Fitting a nanobody to an aromatic and acidic surface

A surface that mixes aromatic rings with carboxylates poses two chemical problems at once. The rings offer area to bury, while the acids pay a price for leaving water unless they find new polar partners. The site considered here, a set of strands and loops on a secreted protein from Micromonosporaceae, has both.

Target sequence: MSGMRRLAYAAATTLLALGGTAIATTPAQAAPPGCWYGDGHYQQAGGFITGYRYWFCEDGNDIPLSVSVQRYLSPGVYETVASGSGEATYYCGGTAYNVYRTTGTSDFAILCS

Starting nanobody: QVQLAETGGGLVQPGGARTLSCAASESIKLFFALGWYRQAPGKPRELVAEITKRGTERYGDSLKGRFTISRDNAANTVNLQMNNLAPEDTALYYCNAERLLRGEWYDYWGQGTQVTVSS

Computed backbone of the complex, before any changes:
């Protein structure tokens, strides 16, 4: 069954030091009881990029964490294009090729400008 | 244990409209994402539409504008409005829900509902 969106919901990324600030994969605080850390992204080329970041909780009362969508400019240099609590969405202005990341995730390429 | 039940399929004429509904056995607030996929014979299953917990919507290529996903928390359903249907839309439509539980992602699928657009 393909319904898996592992790339969009991918586990935390260990950042390689590229001269920029490392983005932590999990919060430093202990997980709240009954909750688990999760981050990831999902996107539609030419449409949008959404990053998500939560403590996902067994009772469904998830706890949002700060998250941003960042566009790669050069080695070690990113610009924030969207930020939010739990989710952040950047709406593409065009379809030029770019590289992005979201809080906790590694770089990915997409037709989104 | 999570059960998803699709309704609303059937035969429709080209240019027609249909609303599919998916009822969940658990509160839909438990799921990060709810959506619809479809599979025509001999083709891979493909995304139709998806809505996240915070309301962000995603659509399969070429489907935006014709198809609209919505969530009804009071009815505990996720719904797909399909307009201007064409024979290419003939497929088995599946409800899908995704949840992170105990550090792992889980997918839940309904049995599917057939939509047939007669030529």
């Amino acid at each position: 069954m393909s319904g898996m969106r592992r790339l969009a919901y991918a586990a935390a990324t260990t950042l390689l030091a590229l001269g920029g600030t490392a983005i932590a994969t999990t919060p430093a605080q202990a997980a709240p009881p009954g909750c688990w850390y999760g981050d990831g992204h999902y996107q539609q080329a030419g449409g949008f990029i959404t990053g998500y970041r939560y403590w996902f909780c067994e009772d469904g009362n998830d706890i949002p964490l700060s998250v941003s969508v960042q566009r790669y400019l050069s080695p070690g240099v990113y610009e924030t294009v969207a930020s939010g609590s739990g989710e952040a969405t950047y709406y593409c202005g065009g379809t030029a090729y770019n590289v992005y990341r979201t809080t906790g995730t590694s770089d990915f390429a997409i037709l989104c400008s | 244990q999570v059960q998803l039940a699709e309704t609303g399929g059937g035969l429709v004429q080209p240019g027609g409209a249909r609303t599919l509904s998916c009822a969940a056995s658990e509160s839909i607030k438990l799921f990060f994402a709810l959506g619809w996929y479809r599979q025509a014979p001999g083709k891979p299953r493909e995304l139709v539409a998806e809505i996240t917990k915070r309301g962000t919507e995603r659509y399969g290529d070429s489907l935006k504008g014709r198809f609209t996903i919505s969530r009804d928390n009071a009815a505990n359903t996720v719904n797909l409005q399909m307009n201007n249907l064409a024979p290419e839309d003939t497929a088995l439509y599946y409800c899908n829900a995704e949840r992170l539980l105990r550090g792992e992602w889980y997918d839940y699928w309904g049995q599917g509902t057939q939509v047939t657009v007669s030529s």

The structures are computed rather than measured, and each effect on binding is a call based on how a prediction model rates the interface. Numbering runs sequentially along each chain, with no antibody scheme. Mutations are always in the binder, and each design is compared with its parent, the best design so far.

The first design is R54Q/L100F. In CDR2, R54 lies against target Y54 and E87 and hydrogen bonds to the S85 backbone; in CDR3, L100 rests on target W36 and F56. Predicted binding is enhanced, and this becomes the parent. Q54 keeps the backbone bond and adds one to target E87, while F100 extends to target Y37 and G38. The ring plausibly fills this aromatic patch better, though either mutation could contribute.

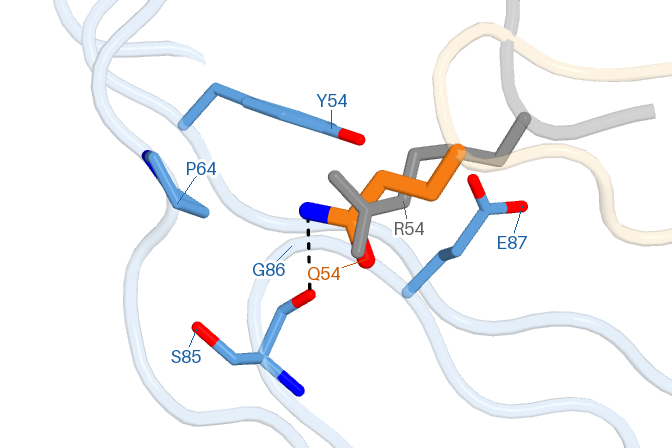
R54Q near target Y54, S85 and E87, with the old side chain gray, the new one orange and target residues blue. In every panel, a dashed line is a polar contact in that particular model; the description keeps to bonds found in a majority of the models.

L30T changes a CDR1 leucine that leans on target D59. By the model's reckoning, the variant is a weaker binder than the parent. Threonine only grazes the target's E58–G60 loop, and binder R99 loses its backbone bond there. Leucine's reach probably helps seat this edge.

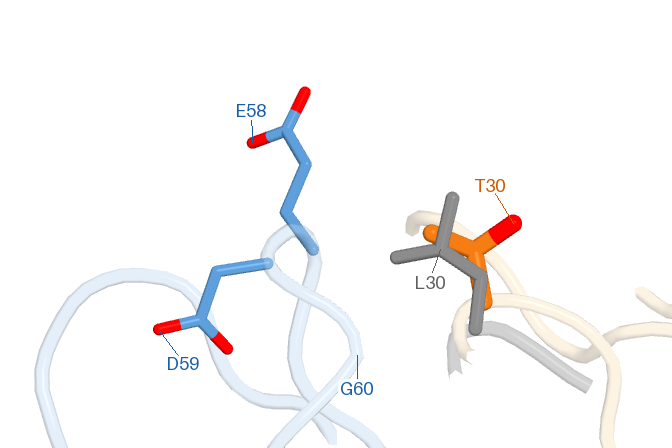
L30T beside target E58, D59 and G60.

T56L replaces a CDR2 threonine that just brushes target E87 and T89. The predicted interaction roughly matches the parent's, so the parent stays. Leucine settles against target Y42 and T50, but binder E50 loses its packing on that tyrosine, perhaps an even trade.

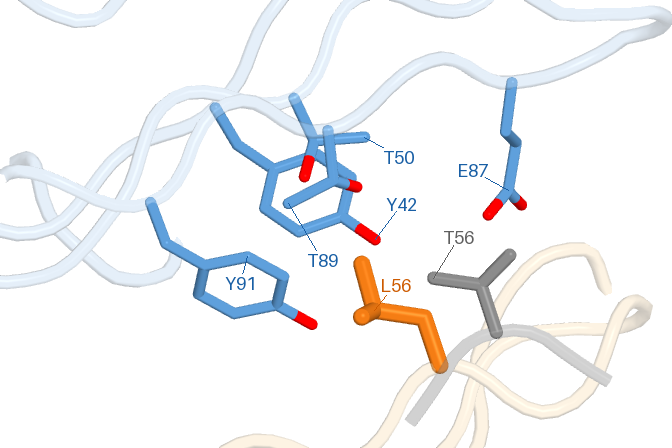
T56L among target Y42, T50, E87 and T89.

F100V alters the ring spanning target W36, Y37, G38 and F56. The computed binding call is a large loss. Valine reaches only target F56, and binder F32 and W105 also lose some packing. A short, branched side chain seems unable to fill this space or support its neighbors.

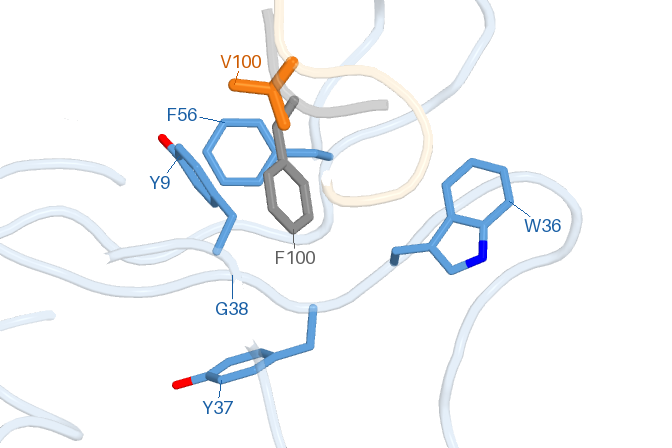
F100V with target W36, Y37, G38 and F56.

T52R/T56V changes two CDR2 threonines: T52 hydrogen bonds to and packs against target E87, which T56 scarcely reaches. Predicted binding is diminished. R52 forms a salt bridge with target E87 and a hydrogen bond to Y42, while V56 stays peripheral. However, the binder shifts and neighboring contacts loosen, suggesting that arginine's bulk costs more than its charge earns.

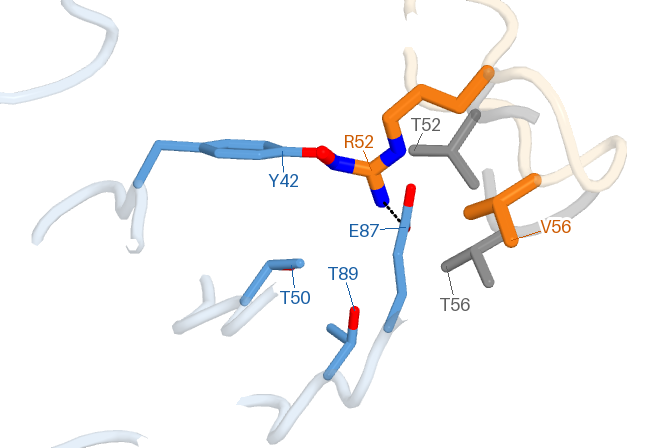
T52R/T56V near target Y42 and E87.

In F32I/K53R, the original CDR1 phenylalanine sits among target Y42, Y52, Y54 and F56, and the CDR2 lysine binds the target's G60 backbone and D62 carboxylate. The model rates this a far weaker binder than the parent. It cannot place the variant reliably, so there are no contacts to explain the result or apportion blame.

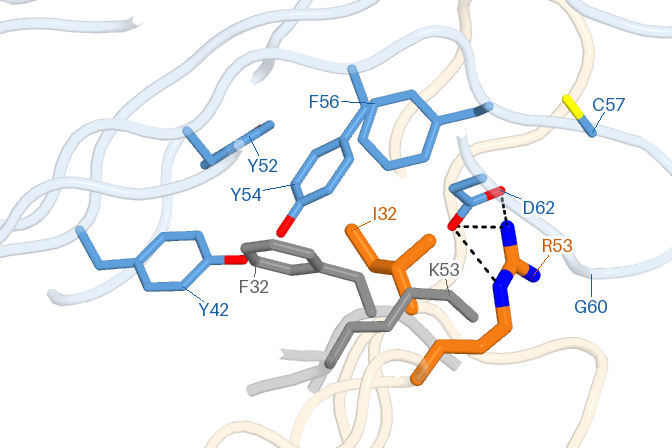
F32I/K53R with target Y42, Y52, Y54, F56, G60 and D62.

F100V/R102P alters the ring on the target's W36–F56 patch and a CDR3 arginine that lies on target W36 and pairs with E58. The predicted interaction is much weaker than the parent's. Proline still touches target W36, but the salt bridge disappears and the binder moves. Since F100V alone gives a large predicted loss, proline's share is unclear.

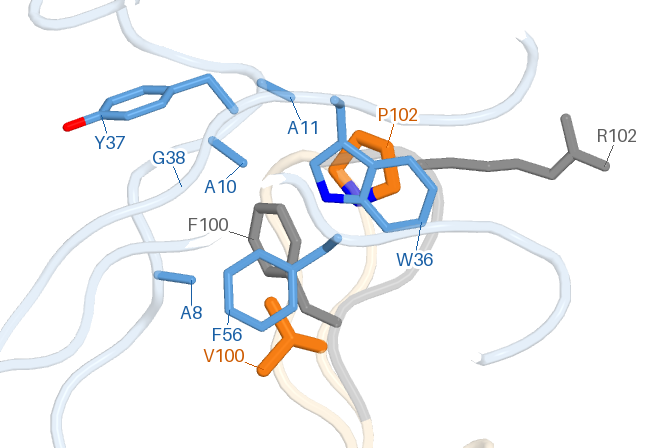
F100V/R102P with target W36, Y37, G38 and F56.

W105Y changes a CDR3 tryptophan that hydrogen bonds to target Y52 and packs against it and F56. The model calls this a loss in binding. Tyrosine turns to target Y9, the binder repositions, and its F100 leaves target W36. The larger indole likely braces the loop in a way a single ring cannot.

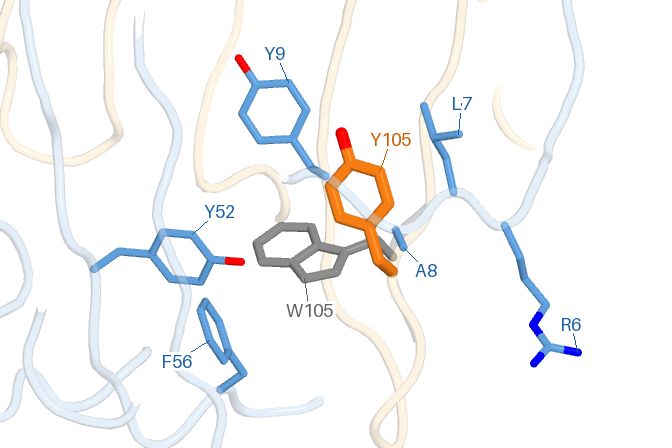
W105Y near target Y9, Y52 and F56.

F32L/E50M/K53L/Q54L touches CDR1 and CDR2. F32 occupies the target's aromatic cluster, E50 binds target R5 and Y42, K53 binds target G60 and D62, and Q54 binds target S85 and E87. Predicted binding is greatly diminished. All the replacements still pack against the target, but the hydrogen bonds and salt bridges at these positions vanish. Burying polar groups without partners is a likely cost.

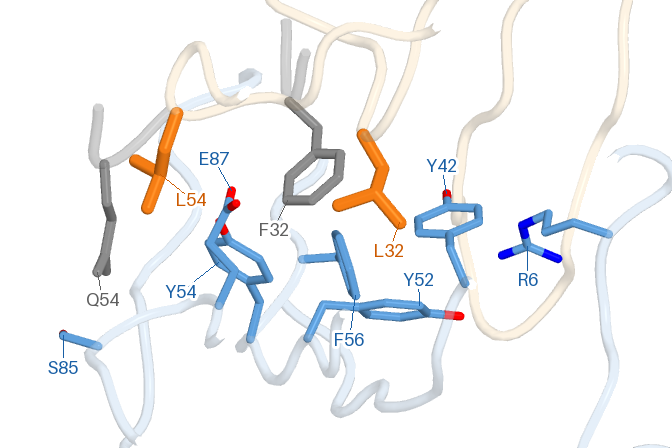
F32L and Q54L with target Y42, Y52, Y54, F56, S85 and E87.

E50Q/R99K is chemically conservative. E50 pairs with target R5 and hydrogen bonds to Y42, while R99 in CDR3 bonds to the target's E58 backbone. By the model's reckoning, the variant binds more weakly than the parent. Q50 hardly reaches target Y42, and K99 holds no lasting contact. The carboxylate's charge, the guanidinium's geometry or both may matter.

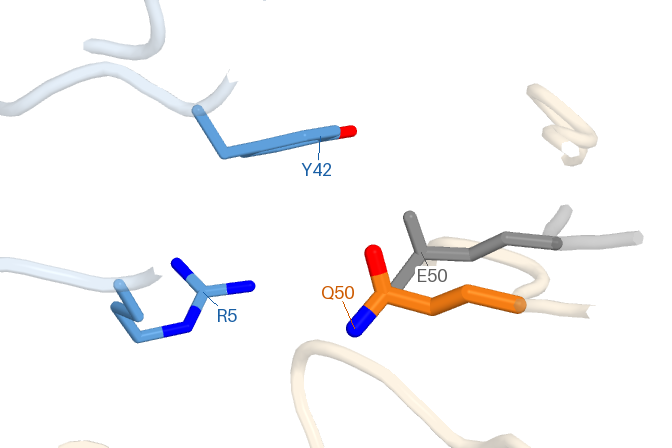
E50Q beside target R5 and Y42.

F32Y/E57T/R58K/Y106R spans all three CDRs. F32 sits in the aromatic cluster, the E57 backbone bonds to target Y91, and R58 lies across target Y42, F48, T50 and T89, with hydrogen bonds to Y42 and T50. Y106 has no persistent partner. The predicted interaction is stronger than the parent's, and all four mutations carry forward. Y32 keeps target Y54 and F56 and gains a hydrogen bond to E87; T57 and K58 preserve the old contacts, and R106 stays unengaged. The new hydroxyl is an attractive explanation, but it is not tested alone.

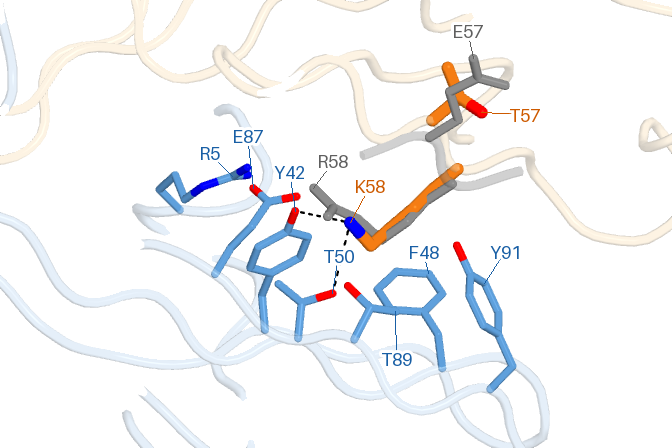
R58K and E57T with target Y42, F48, T50, T89 and Y91.

E104G removes a CDR3 side chain with no regular target contact. The computed call is essentially no change in binding, and the parent stays. Glycine makes no contact either, and gains and losses elsewhere apparently cancel.

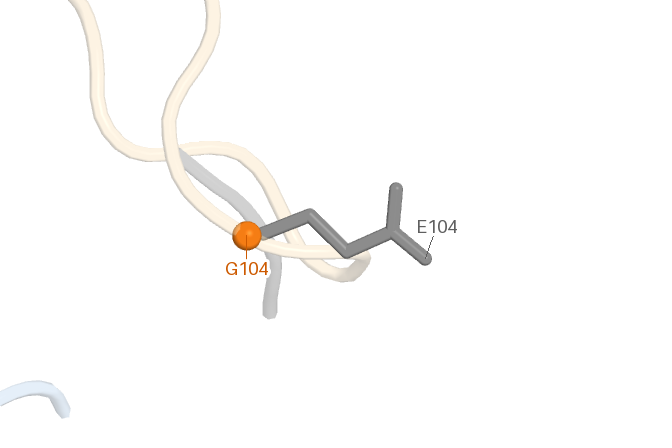
E104G, with no target residue close enough to draw.

T57M changes a residue that bonds to target Y91 through its backbone. Predicted binding is preserved, and the parent again stays. Methionine only skims that tyrosine, so the bond seems dispensable.

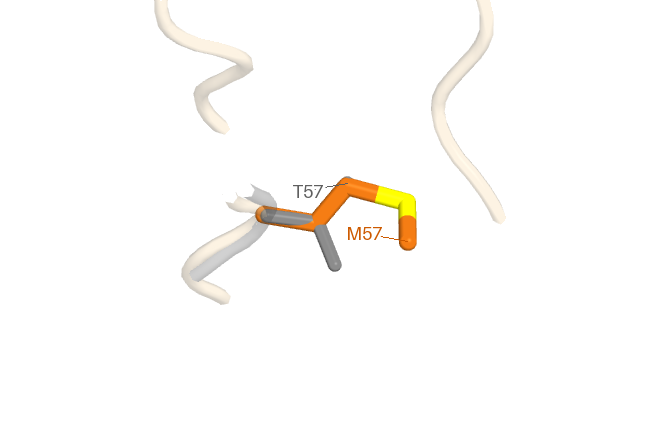
T57M, with no target residue near enough to be shown.

In L30I/Y32F/K53T/R99N, L30 starts on target D59, Y32 on target Y54, F56 and E87, K53 on target G60 and D62, and R99 on the target's E58 backbone. The model judges the variant a far weaker binder than the parent and finds no dependable arrangement for it. Disturbing several holds on the acidic loop together may be responsible, but contacts cannot confirm this.

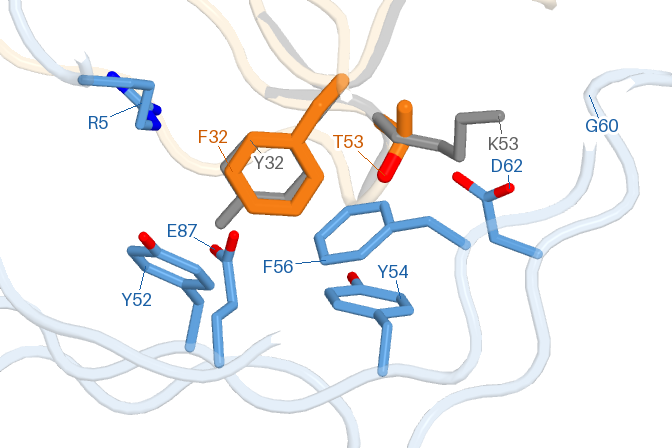
Y32F and K53T laid onto the parent's pose, with target Y54, F56, G60, D62 and E87.

Y32F/Q54L concerns two neighbors of target E87: Y32 hydrogen bonds to it, and Q54 packs on it while bonding to target Y54 and the S85 backbone. The predicted interaction is weaker than the parent's. F32 remains among the target's rings and L54 rests on target G86 and E87, but neither side chain can hydrogen bond. Packing apparently cannot replace those polar links.

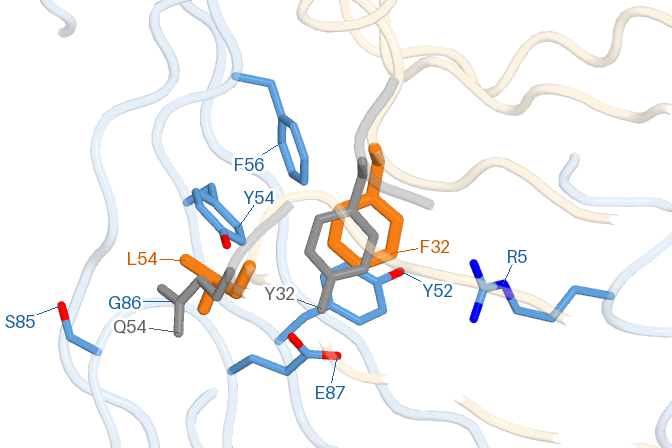
Y32F/Q54L with target Y54, F56, S85, G86 and E87.

A33I enlarges a CDR1 residue that has no steady hold on the target. The computed binding call is a gain, making this the parent. Isoleucine packs against target R5 and Y42, and binder Y32 adds packing on target Y52 and E87, although binder K58 gives up its hydrogen bonds to target Y42 and T50. The larger side chain probably fills a gap that alanine leaves.

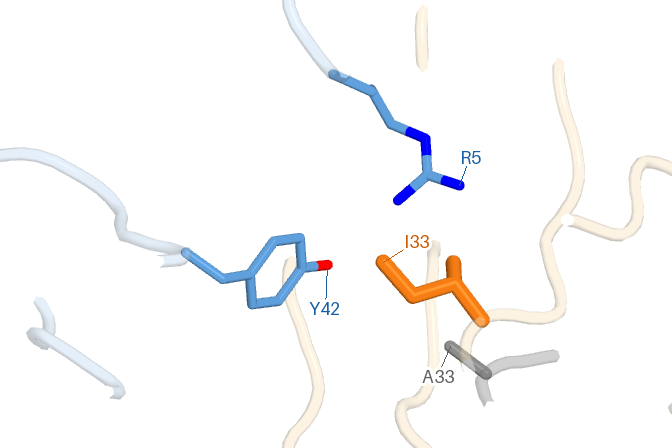
A33I beside target R5 and Y42.

K58A trims a lysine now lying along target Y42, Q44 and F48 and bonding to the Q43 backbone. Predicted binding is diminished. Alanine retains only target F48, while binder I33 and E50 lose contacts with target Y42. Length and a polar tip, which the earlier arginine also has, seem useful here.

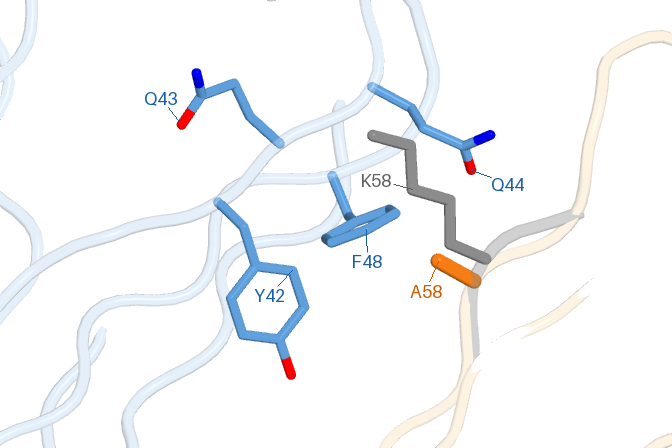
K58A with target Y42, Q43, Q44 and F48.

In Y59G/L101N, the CDR2 tyrosine bonds through its backbone to target Q44, and the CDR3 leucine rests on target W36 and E58. By the model's reckoning, this is a much weaker binder than the parent. G59 loses contact and N101 only grazes the leucine's partners. Glycine may loosen the backbone and asparagine suits an indole face poorly, but their effects are not separated.

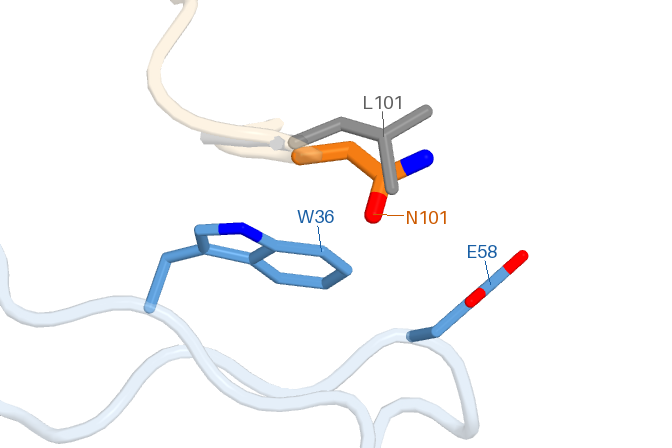
L101N near target W36 and E58.

T52W/T57K/Y59S/N96D alters T52, which packs on target Y42 and bonds to E87, and Y59, whose backbone bonds to target Q44. T57 lightly touches target F48, and N96 in CDR3 has no stable partner. The predicted interaction is far weaker than the parent's. W52 packs on target Y42 and Y52 but abandons E87, S59 loses the backbone bond, and K57 and D96 add little. Crowding at position 52 would fit the T52R/T56V result, though neither design isolates it.

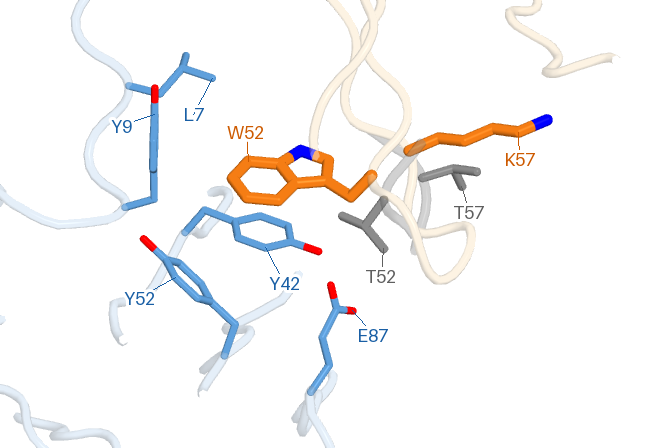
T52W and T57K with target Y42, Y52 and E87.

The best design overall carries F32Y/A33I/R54Q/E57T/R58K/L100F/Y106R. It is predicted to bind far better than the starting nanobody, with a confidently modelled interface.

Final sequence: QVQLAETGGGLVQPGGARTLSCAASESIKLFYILGWYRQAPGKPRELVAEITKQGTTKYGDSLKGRFTISRDNAANTVNLQMNNLAPEDTALYYCNAERFLRGEWRDYWGQGTQVTVSS

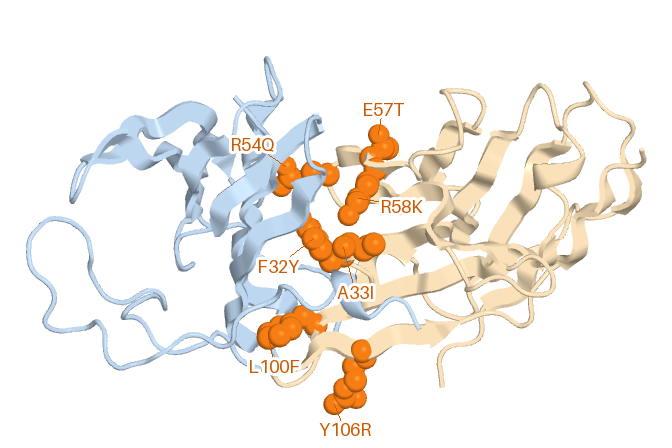
The final complex, with the target pale blue, the binder pale orange and side chains that differ from the start as orange spheres.

The predictions favor substantial nonpolar side chains over the target's rings. Binder F100 and W105 cover the patch formed by target W36, Y52 and F56, I33 fills the space beside target Y42, and long-chained K58 lies along target Y42 and F48. Binder L30 holds the edge at target D59. Single mutations support each of these choices.

Around the target's acids and exposed backbone, the predictions favor well-placed polar groups, although this evidence comes from combined mutations. Binder Y32, a compact T52 and Q54 surround target E87; binder K53, R99 and R102 hold the target's E58–D62 loop; and binder E50 bonds to target Y42. Binder positions 56, 57 and 104 tolerate the single changes tried. What the model disfavors is shrinking the packing residues, crowding position 52, and trading hydrogen bonds or salt bridges for hydrophobic contact alone.